# Mutating an antibody Fv against a DUF7693 domain-containing protein

This site on a DUF7693 domain-containing protein poses a problem of mixed chemistry. Its loops and helices present several arginines among acidic, amide and aromatic side chains, so a binder must accommodate both charges and replace the hydrogen bonds these groups make with water.

Target sequence, possibly one domain of the protein: MTHRRSPNARDVYQCLRNVALGVHHLEVAARRDGGLIDVGIQGWQLTLALDTEGLAHCVRCQAPDGEQAGLEHWQRYGTNPADLLSLWERTQLERLLAP

Starting Fv: VH: QVQLQQSGPRLVRPSQTLSLTCAISGDSVSNSKVAWSWIRQSPSRGLEWLGRTYYKSSWINDYAVSVKSRITVNPDTSRNQFTLQLNSVTPEDTALYYCARLILDADELPFDYWGQGTLVTVSS VL: QSALTQPASVSGSPGQSITISCTGTSSVDIDDEDLSWYQQHPDKAPKVLLYDLSKRPSGVSSRFSGSKSGNTASLTISGLQAEDQADYHCSSWAGSTYYVFGGGTKLTVL

A model of the two together, with the target as the first chain:
Amino acid sequence: MTHRRSPNARDVYQCLRNVALGVHHLEVAARRDGGLIDVGIQGWQLTLALDTEGLAHCVRCQAPDGEQAGLEHWQRYGTNPADLLSLWERTQLERLLAP
Amino acid sequence: QVQLQQSGPRLVRPSQTLSLTCAISGDSVSNSKVAWSWIRQSPSRGLEWLGRTYYKSSWINDYAVSVKSRITVNPDTSRNQFTLQLNSVTPEDTALYYCARLILDADELPFDYWGQGTLVTVSS
Amino acid sequence: QSALTQPASVSGSPGQSITISCTGTSSVDIDDEDLSWYQQHPDKAPKVLLYDLSKRPSGVSSRFSGSKSGNTASLTISGLQAEDQADYHCSSWAGSTYYVFGGGTKLTVL
Repeated sequence: MTHRRSPNARDVYQCLRNVALGVHHLEVAARRDGGLIDVGIQGWQLTLALDTEGLAHCVRCQAPDGEQAGLEHWQRYGTNPADLLSLWERTQLERLLAP
Repeated sequence: QVQLQQSGPRLVRPSQTLSLTCAISGDSVSNSKVAWSWIRQSPSRGLEWLGRTYYKSSWINDYAVSVKSRITVNPDTSRNQFTLQLNSVTPEDTALYYCARLILDADELPFDYWGQGTLVTVSS
Repeated sequence: QSALTQPASVSGSPGQSITISCTGTSSVDIDDEDLSWYQQHPDKAPKVLLYDLSKRPSGVSSRFSGSKSGNTASLTISGLQAEDQADYHCSSWAGSTYYVFGGGTKLTVL
């Protein structure tokens, strides 16, 4: 059995990009204290952090195959999925995340 | 081909600052696909990662908890090098110090190029 | 003391297979894609031997293989040769503690 790979920042970015483009639907599963929002996207589960300037980070994810990653994993490579979003993509996602 | 050439004093007195330089050829210190790291080796602790500096829209530093209050790693783009400064040294900081390049990409080698090493002794 | 525990020494004879272990302590869970092995000959810097648990860089012999069971990674050297006599270090990304190394294992070829 081959080992499954934890999602890297680009994998999660592509997932978010597809939502920004309207290709996939984002479902808000929960809104938690501290600006945390749990979302589902085509079998992905993400926790997103919003602050006063908008979408700040993806905190953690679970891919449809069950592999997980989070801030501490992506910090190995010096990036976060949210850092890869264009301004336009970020704006689209922030609209969808608004209460 | 990437080469890392180290320089700096080999004897430092307790309470002083240890300073080392790593000069880079074959790559740029501002290459955003890599991080520039310091790692030390001693008989009592083996290999110990100390910290890194790298450029992602701005300069970022990450430091090991054990030295975070005393360490600074600085890039120098004009000389294509980076430095280690470790303040308030004690004899426990005696070690062989290496600089190393780390690729910041999944599916790539970790520390792929290392300097030649500098044995620094902290002693009265 | 190290977040990754290795035996201090291992020995073997030419032609044998040997295994060097690397076990995560209570604060380190070894993930396949985070685990690397380094070979270090006397007076030389470490050199990447394996990364992502079992991937070999170009130029590394297929005699070197890596595996994991639970929270213990294993480096296996088959067909042991005199030039394999060196120190071997495991390393892992450990999240908030960044990179950690094992204490190192001295391999003696008898």

Numbering is sequential along each chain, and binder residues are marked heavy-chain or light-chain. All structures and binding effects are computed rather than measured.

Initially, the light-chain CDR-L1 loop meets the target's N-terminal segment, while both chains surround target residues Gln75 to Gly78. Each step is compared with the baseline, the best design so far, and its mutations are discarded unless stated otherwise.

## 1. Heavy-chain Leu104→Trp / light-chain Trp93→Gln

The binder is changed by heavy-chain Leu104→Trp / light-chain Trp93→Gln, and predicted binding is impaired. In the baseline, the leucine rests against target Tyr77, while the tryptophan covers target Gln75 and Arg76 and hydrogen-bonds to the Glu72 backbone. The variant cannot be placed reliably, and neither mutation can be blamed alone.

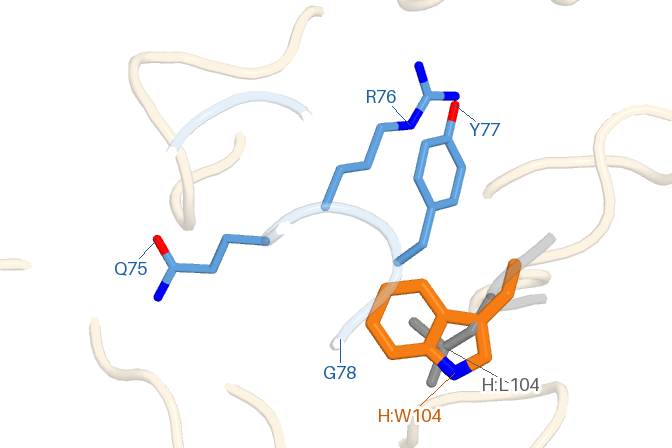
Heavy-chain Leu104→Trp is overlaid on the earlier pose near target Gln75 to Gly78, with the old side chain gray, the new orange and the target blue. Only one of the repeated predictions is pictured each time, with dashes for its possible hydrogen bonds; the text goes by what most predictions agree on, which may be fewer bonds.

## 2. Heavy-chain Arg52→Gln

With heavy-chain Arg52→Gln, computed binding is down against the baseline. The arginine hydrogen-bonds to the backbone of target Gln75 and Arg76. The shorter, neutral glutamine may be unable to span those carbonyls, though its structure is too uncertain to confirm this.

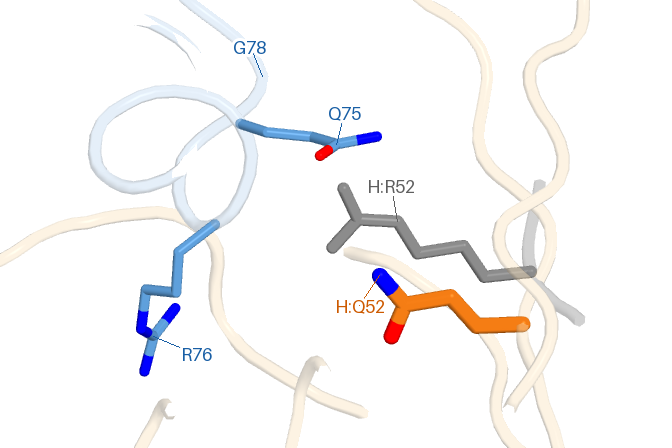
Heavy-chain Arg52→Gln is shown with target Gln75, Arg76 and Gly78.

## 3. Heavy-chain Glu108→Gly / light-chain Gly95→Glu

The heavy-chain Glu108→Gly / light-chain Gly95→Glu change decreases predicted affinity. The original glutamate has no persistent target contact, and the original glycine only grazes target Glu72. No dependable complex emerges, leaving charge repulsion and altered loop flexibility as conjectures.

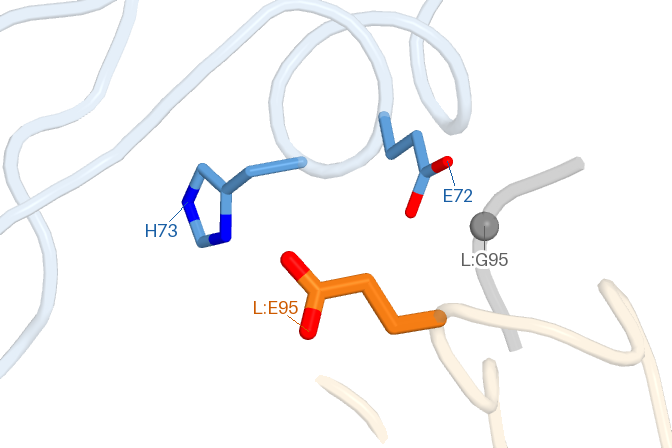
Light-chain Gly95→Glu is shown with target Glu72 and His73.

## 4. Light-chain Glu33→Arg

With light-chain Glu33→Arg, the Fv is predicted to bind far more tightly and becomes the baseline. The glutamate forms a salt bridge with target Arg5. Arginine pairs instead with target Asp11 and lies against Asn8, keeping backbone-mediated hydrogen bonds with Ser6 and Arg76. Elsewhere, light-chain Asp29 and Asp31 gain salt bridges to target Arg4, and heavy-chain Lys56 bonds to target Thr79. These gains apparently outweigh placing a positive charge beside target Arg5.

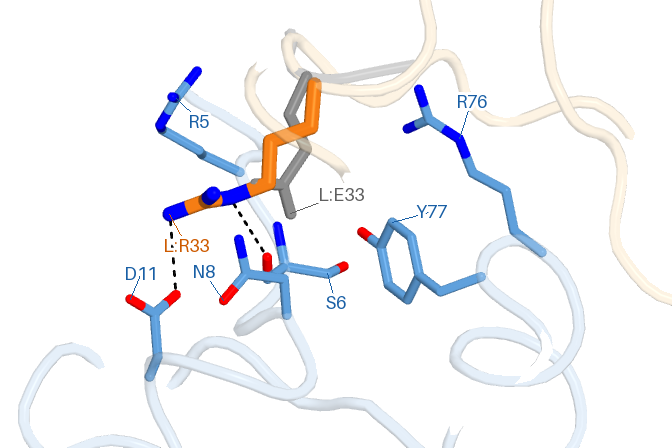
Light-chain Glu33→Arg is shown with target Arg5, Ser6, Asn8 and Asp11, the old binder overlaid on the new pose.

## 5. Light-chain Asp34→Val

Light-chain Asp34→Val is introduced, and a large impairment of modelled binding follows. The aspartate sits against target Arg76 in a salt bridge. Nonpolar valine cannot compensate that charge, which may explain why no reliable binding mode is found.

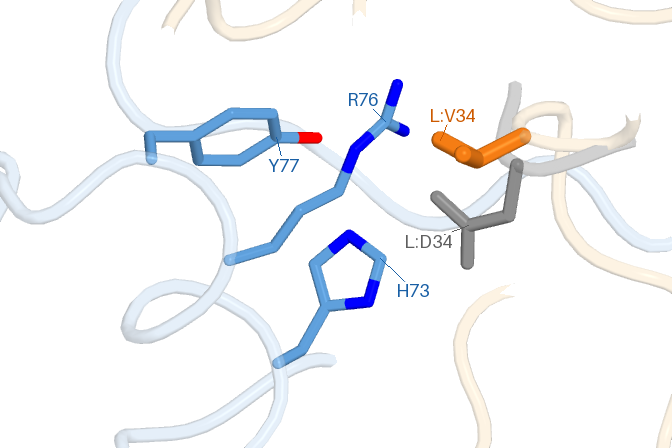
Light-chain Asp34→Val is overlaid on the earlier pose beside target His73, Arg76 and Tyr77.

## 6. Light-chain Asp34→Tyr

Light-chain Asp34→Tyr sends predicted binding far below the baseline. Tyrosine can hydrogen-bond, but it is bulky and offers target Arg76 no countercharge, and the complex is again uncertain. Together, the two replacements suggest that this position needs a small acidic side chain.

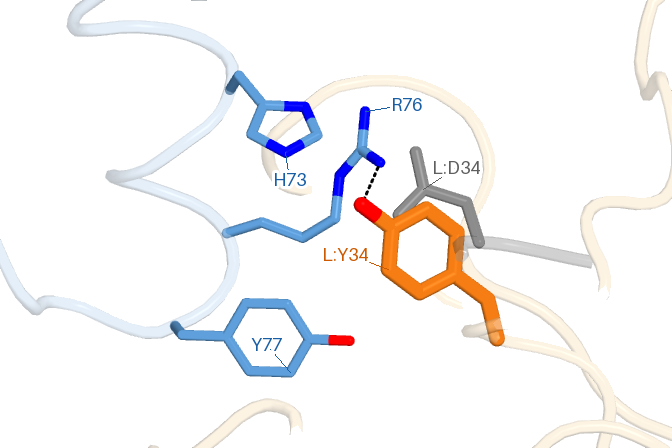
Light-chain Asp34→Tyr is shown with target His73, Arg76 and Tyr77.

## 7. Heavy-chain Asp105→Phe / light-chain Arg33→Ala

The heavy-chain Asp105→Phe / light-chain Arg33→Ala change lowers expected affinity. Either heavy-chain residue only brushes target Tyr77. Alanine still touches target Arg5 but gives up the Asp11 salt bridge, the Ser6 bond and the Asn8 contact, while light-chain Asp32 gains a bond to target His3. Losing the arginine is the likelier cause, although it is not tested alone.

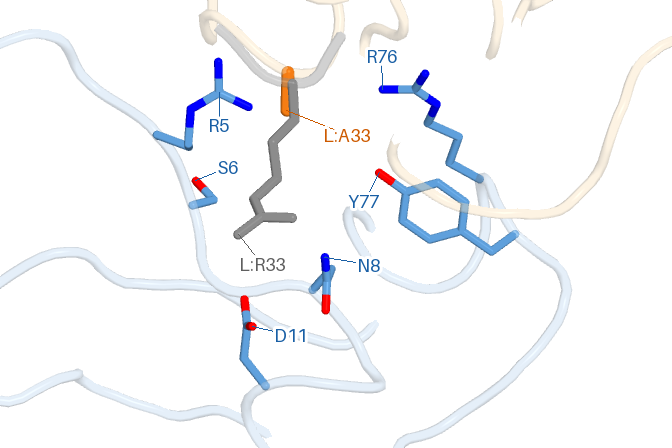
Light-chain Arg33→Ala is shown with target Arg5, Ser6, Asn8 and Asp11.

## 8. Heavy-chain Ala106→Glu / light-chain Tyr99→Met

Carrying heavy-chain Ala106→Glu / light-chain Tyr99→Met, the Fv is predicted to bind more tightly, and both mutations enter the baseline. In CDR-H3, glutamate keeps alanine's contacts with target Asn8 and Tyr77 and adds a hydrogen bond to the Ala9 backbone. Methionine loses tyrosine's faint contact with target Arg76.

Light-chain Trp93 newly engages target Tyr77 and light-chain Gly95 bonds to target Arg76, while other hydrogen bonds to target Gln75, Arg76 and Thr79 lapse. The benefit cannot be assigned to either mutation alone.

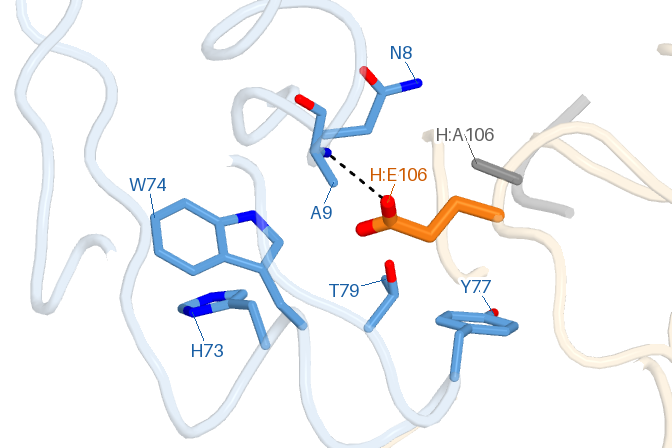
Heavy-chain Ala106→Glu is shown with target Asn8, Ala9 and Tyr77.

## 9. Light-chain Tyr98→Leu

The binder is changed by light-chain Tyr98→Leu, with essentially no net effect on computed binding. Neither side chain holds a lasting target contact in this background, which is consistent with a tolerant CDR-L3 position.

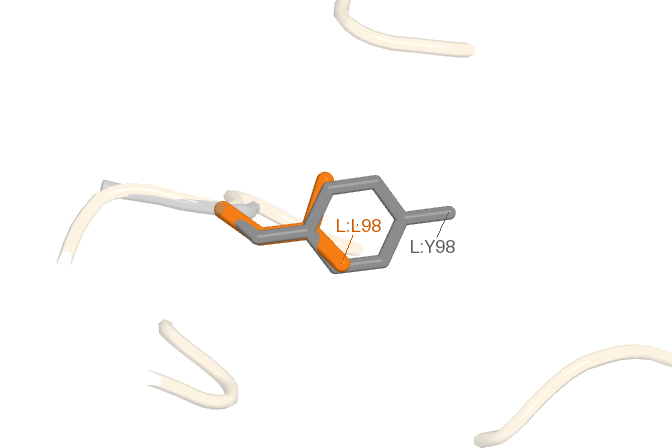
Light-chain Tyr98→Leu is shown with no target residue near enough to draw.

## 10. Heavy-chain Ile103→Pro / light-chain Tyr98→Leu / light-chain Met99→Tyr

With heavy-chain Ile103→Pro / light-chain Tyr98→Leu / light-chain Met99→Tyr, predicted binding is up, and all three are carried forward. Whereas isoleucine only skims target Tyr77, the proline backbone accepts a hydrogen bond from target Arg76. The restored tyrosine also leans on that arginine, and leucine lightly touches target Gln75.

Heavy-chain Lys56 and Asp62 recover bonds to target Thr79 and Gln75, respectively. Heavy-chain Glu106 loses its bond to target Ala9 and now pairs with Arg10. Proline may stiffen CDR-H3 in a useful shape, but its contribution is not isolated.

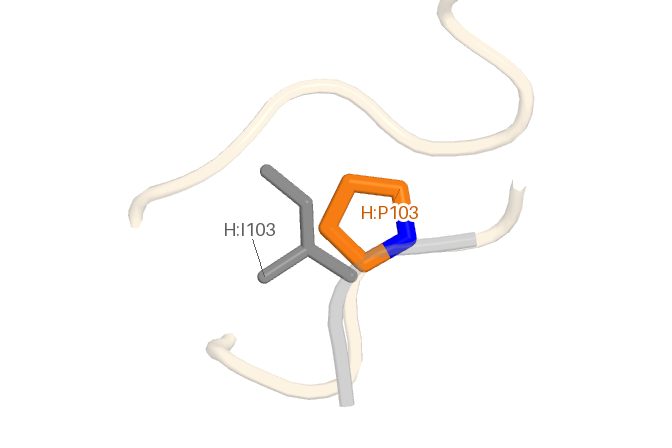
Heavy-chain Ile103→Pro is shown with no target residue near enough to draw.

## 11. Light-chain Asp31→Arg

The light-chain Asp31→Arg mutation leaves modelled affinity about the same. Aspartate forms a salt bridge with target Arg4 and contacts Arg5 and Ser6. Arginine keeps a bond to target Ser6 and reaches His73 and the Gln68 backbone. These new contacts seem to offset losing both the salt bridge and the bond from heavy-chain Lys56 to target Thr79.

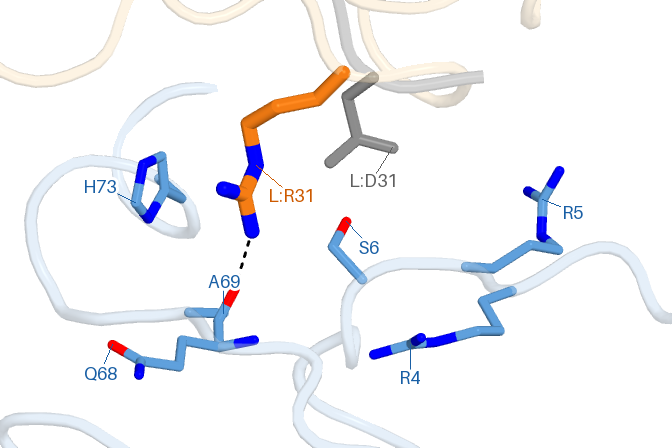
Light-chain Asp31→Arg is shown with target Arg4, Ser6, Gln68 and His73.

## 12. Heavy-chain Glu106→Asp / heavy-chain Asp107→Glu / light-chain Gly95→Glu

Given heavy-chain Glu106→Asp / heavy-chain Asp107→Glu / light-chain Gly95→Glu, the Fv is expected to bind more loosely. The salt bridge to target Arg10 passes from heavy-chain position 106 to 107, following the longer side chain. Light-chain Glu95 only grazes target Arg76. Light-chain Asp34 regains its salt bridge to that arginine, but heavy-chain Leu102 loses contact with it, and heavy-chain Asp62 releases target Gln75. Light-chain Gly95→Glu also accompanies the decline in step 3, making it a suspect without proving it responsible.

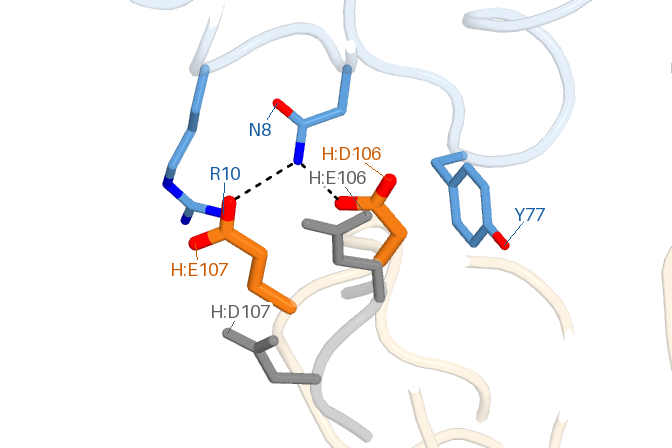
Heavy-chain Glu106→Asp / Asp107→Glu is shown with target Asn8, Arg10 and Tyr77.

## 13. Light-chain Asp32→Tyr / Trp93→Lys / Tyr99→Trp

The binder receives light-chain Asp32→Tyr / Trp93→Lys / Tyr99→Trp, and predicted binding is severely impaired. In the baseline, the aspartate holds target Arg4 backbone to backbone, and both aromatic residues lie against target Arg76. Lysine would replace a broad ring with a positive charge near that arginine, but without a trustworthy structure or separate tests the cause remains open.

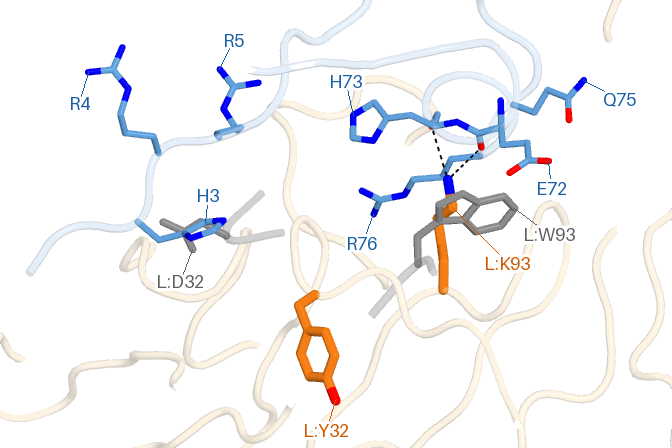
Light-chain Asp32→Tyr / Trp93→Lys is shown with target Arg4, Glu72, Gln75 and Arg76.

## 14. Heavy-chain Glu106→Ala / light-chain Arg33→Glu / light-chain Leu98→Ile

Heavy-chain Glu106→Ala / light-chain Arg33→Glu / light-chain Leu98→Ile puts computed binding far below the baseline. The two reversions remove salt bridges to target Arg10 and Asp11, along with contacts to Asn8. Isoleucine makes no stable contact, and the Fv shifts on the target. The result agrees with steps 4 and 7 in favoring light-chain Arg33, though the other mutations may contribute.

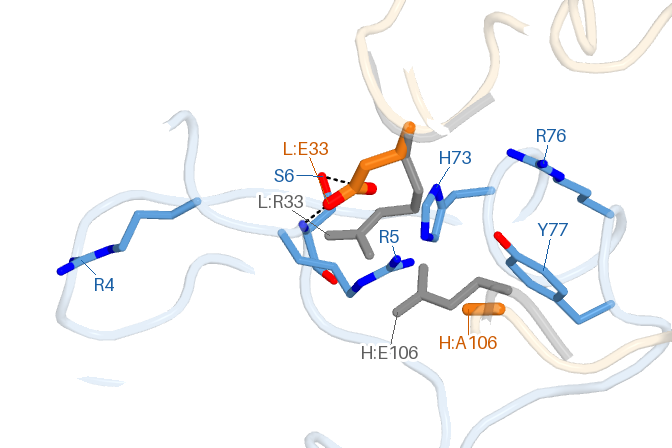
Heavy-chain Glu106→Ala / light-chain Arg33→Glu is shown with target Arg5, Ser6, Arg76 and Tyr77, the old binder overlaid on the new pose.

## 15. Light-chain Trp93→Leu

The light-chain Trp93→Leu mutation greatly decreases predicted affinity. Leucine touches target Arg76 and Tyr77 but loses tryptophan's contact with Gln75 and its hydrogen bond to the Glu72 backbone. Heavy-chain Asp62 and Leu102 also lose target contacts. Hydrophobicity alone appears insufficient here, probably because the indole supplies both a flat surface and a hydrogen-bond donor.

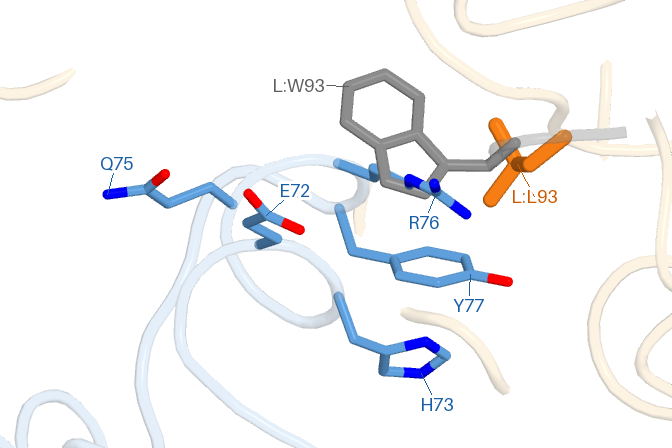
Light-chain Trp93→Leu is shown with target Glu72, Gln75, Arg76 and Tyr77.

## The resulting design and the target's preferences

The best design comes from step 10. It differs from the start by heavy-chain Ile103→Pro / Ala106→Glu and light-chain Glu33→Arg / Tyr98→Leu. Its interface is confidently modelled, and its predicted binding is far better.

Final Fv: VH: QVQLQQSGPRLVRPSQTLSLTCAISGDSVSNSKVAWSWIRQSPSRGLEWLGRTYYKSSWINDYAVSVKSRITVNPDTSRNQFTLQLNSVTPEDTALYYCARLPLDEDELPFDYWGQGTLVTVSS VL: QSALTQPASVSGSPGQSITISCTGTSSVDIDDRDLSWYQQHPDKAPKVLLYDLSKRPSGVSSRFSGSKSGNTASLTISGLQAEDQADYHCSSWAGSTLYVFGGGTKLTVL

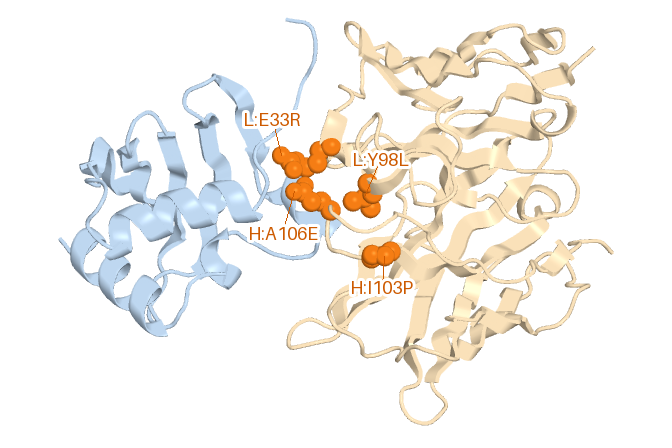
The final complex is shown with the target pale blue, the binder pale orange and side chains that differ from the start as orange spheres.

The predictions most clearly favor light-chain Arg33 reaching target Asp11, light-chain Trp93 spanning target Glu72, Gln75 and Arg76, and a small acid at light-chain position 34. That acid hydrogen-bonds to target Tyr77 in the final design, so its value may extend beyond pairing with Arg76. Heavy-chain Arg52 is also preferred, apparently as a long donor to the target backbone.

On evidence from combined mutations only, the predictions favor heavy-chain Glu106 near target Asn8 and Arg10, with heavy-chain Pro103 and light-chain Tyr99 around target Arg76. Light-chain positions 31 and 98 tolerate arginine and leucine, respectively.

The predictions disfavor replacing light-chain Trp93, putting hydrophobic or bulky residues at light-chain position 34 and, tentatively, placing glutamate at light-chain position 95. They also caution against choosing acids simply because the site is rich in arginine: each charge should suit the particular partner it can reach.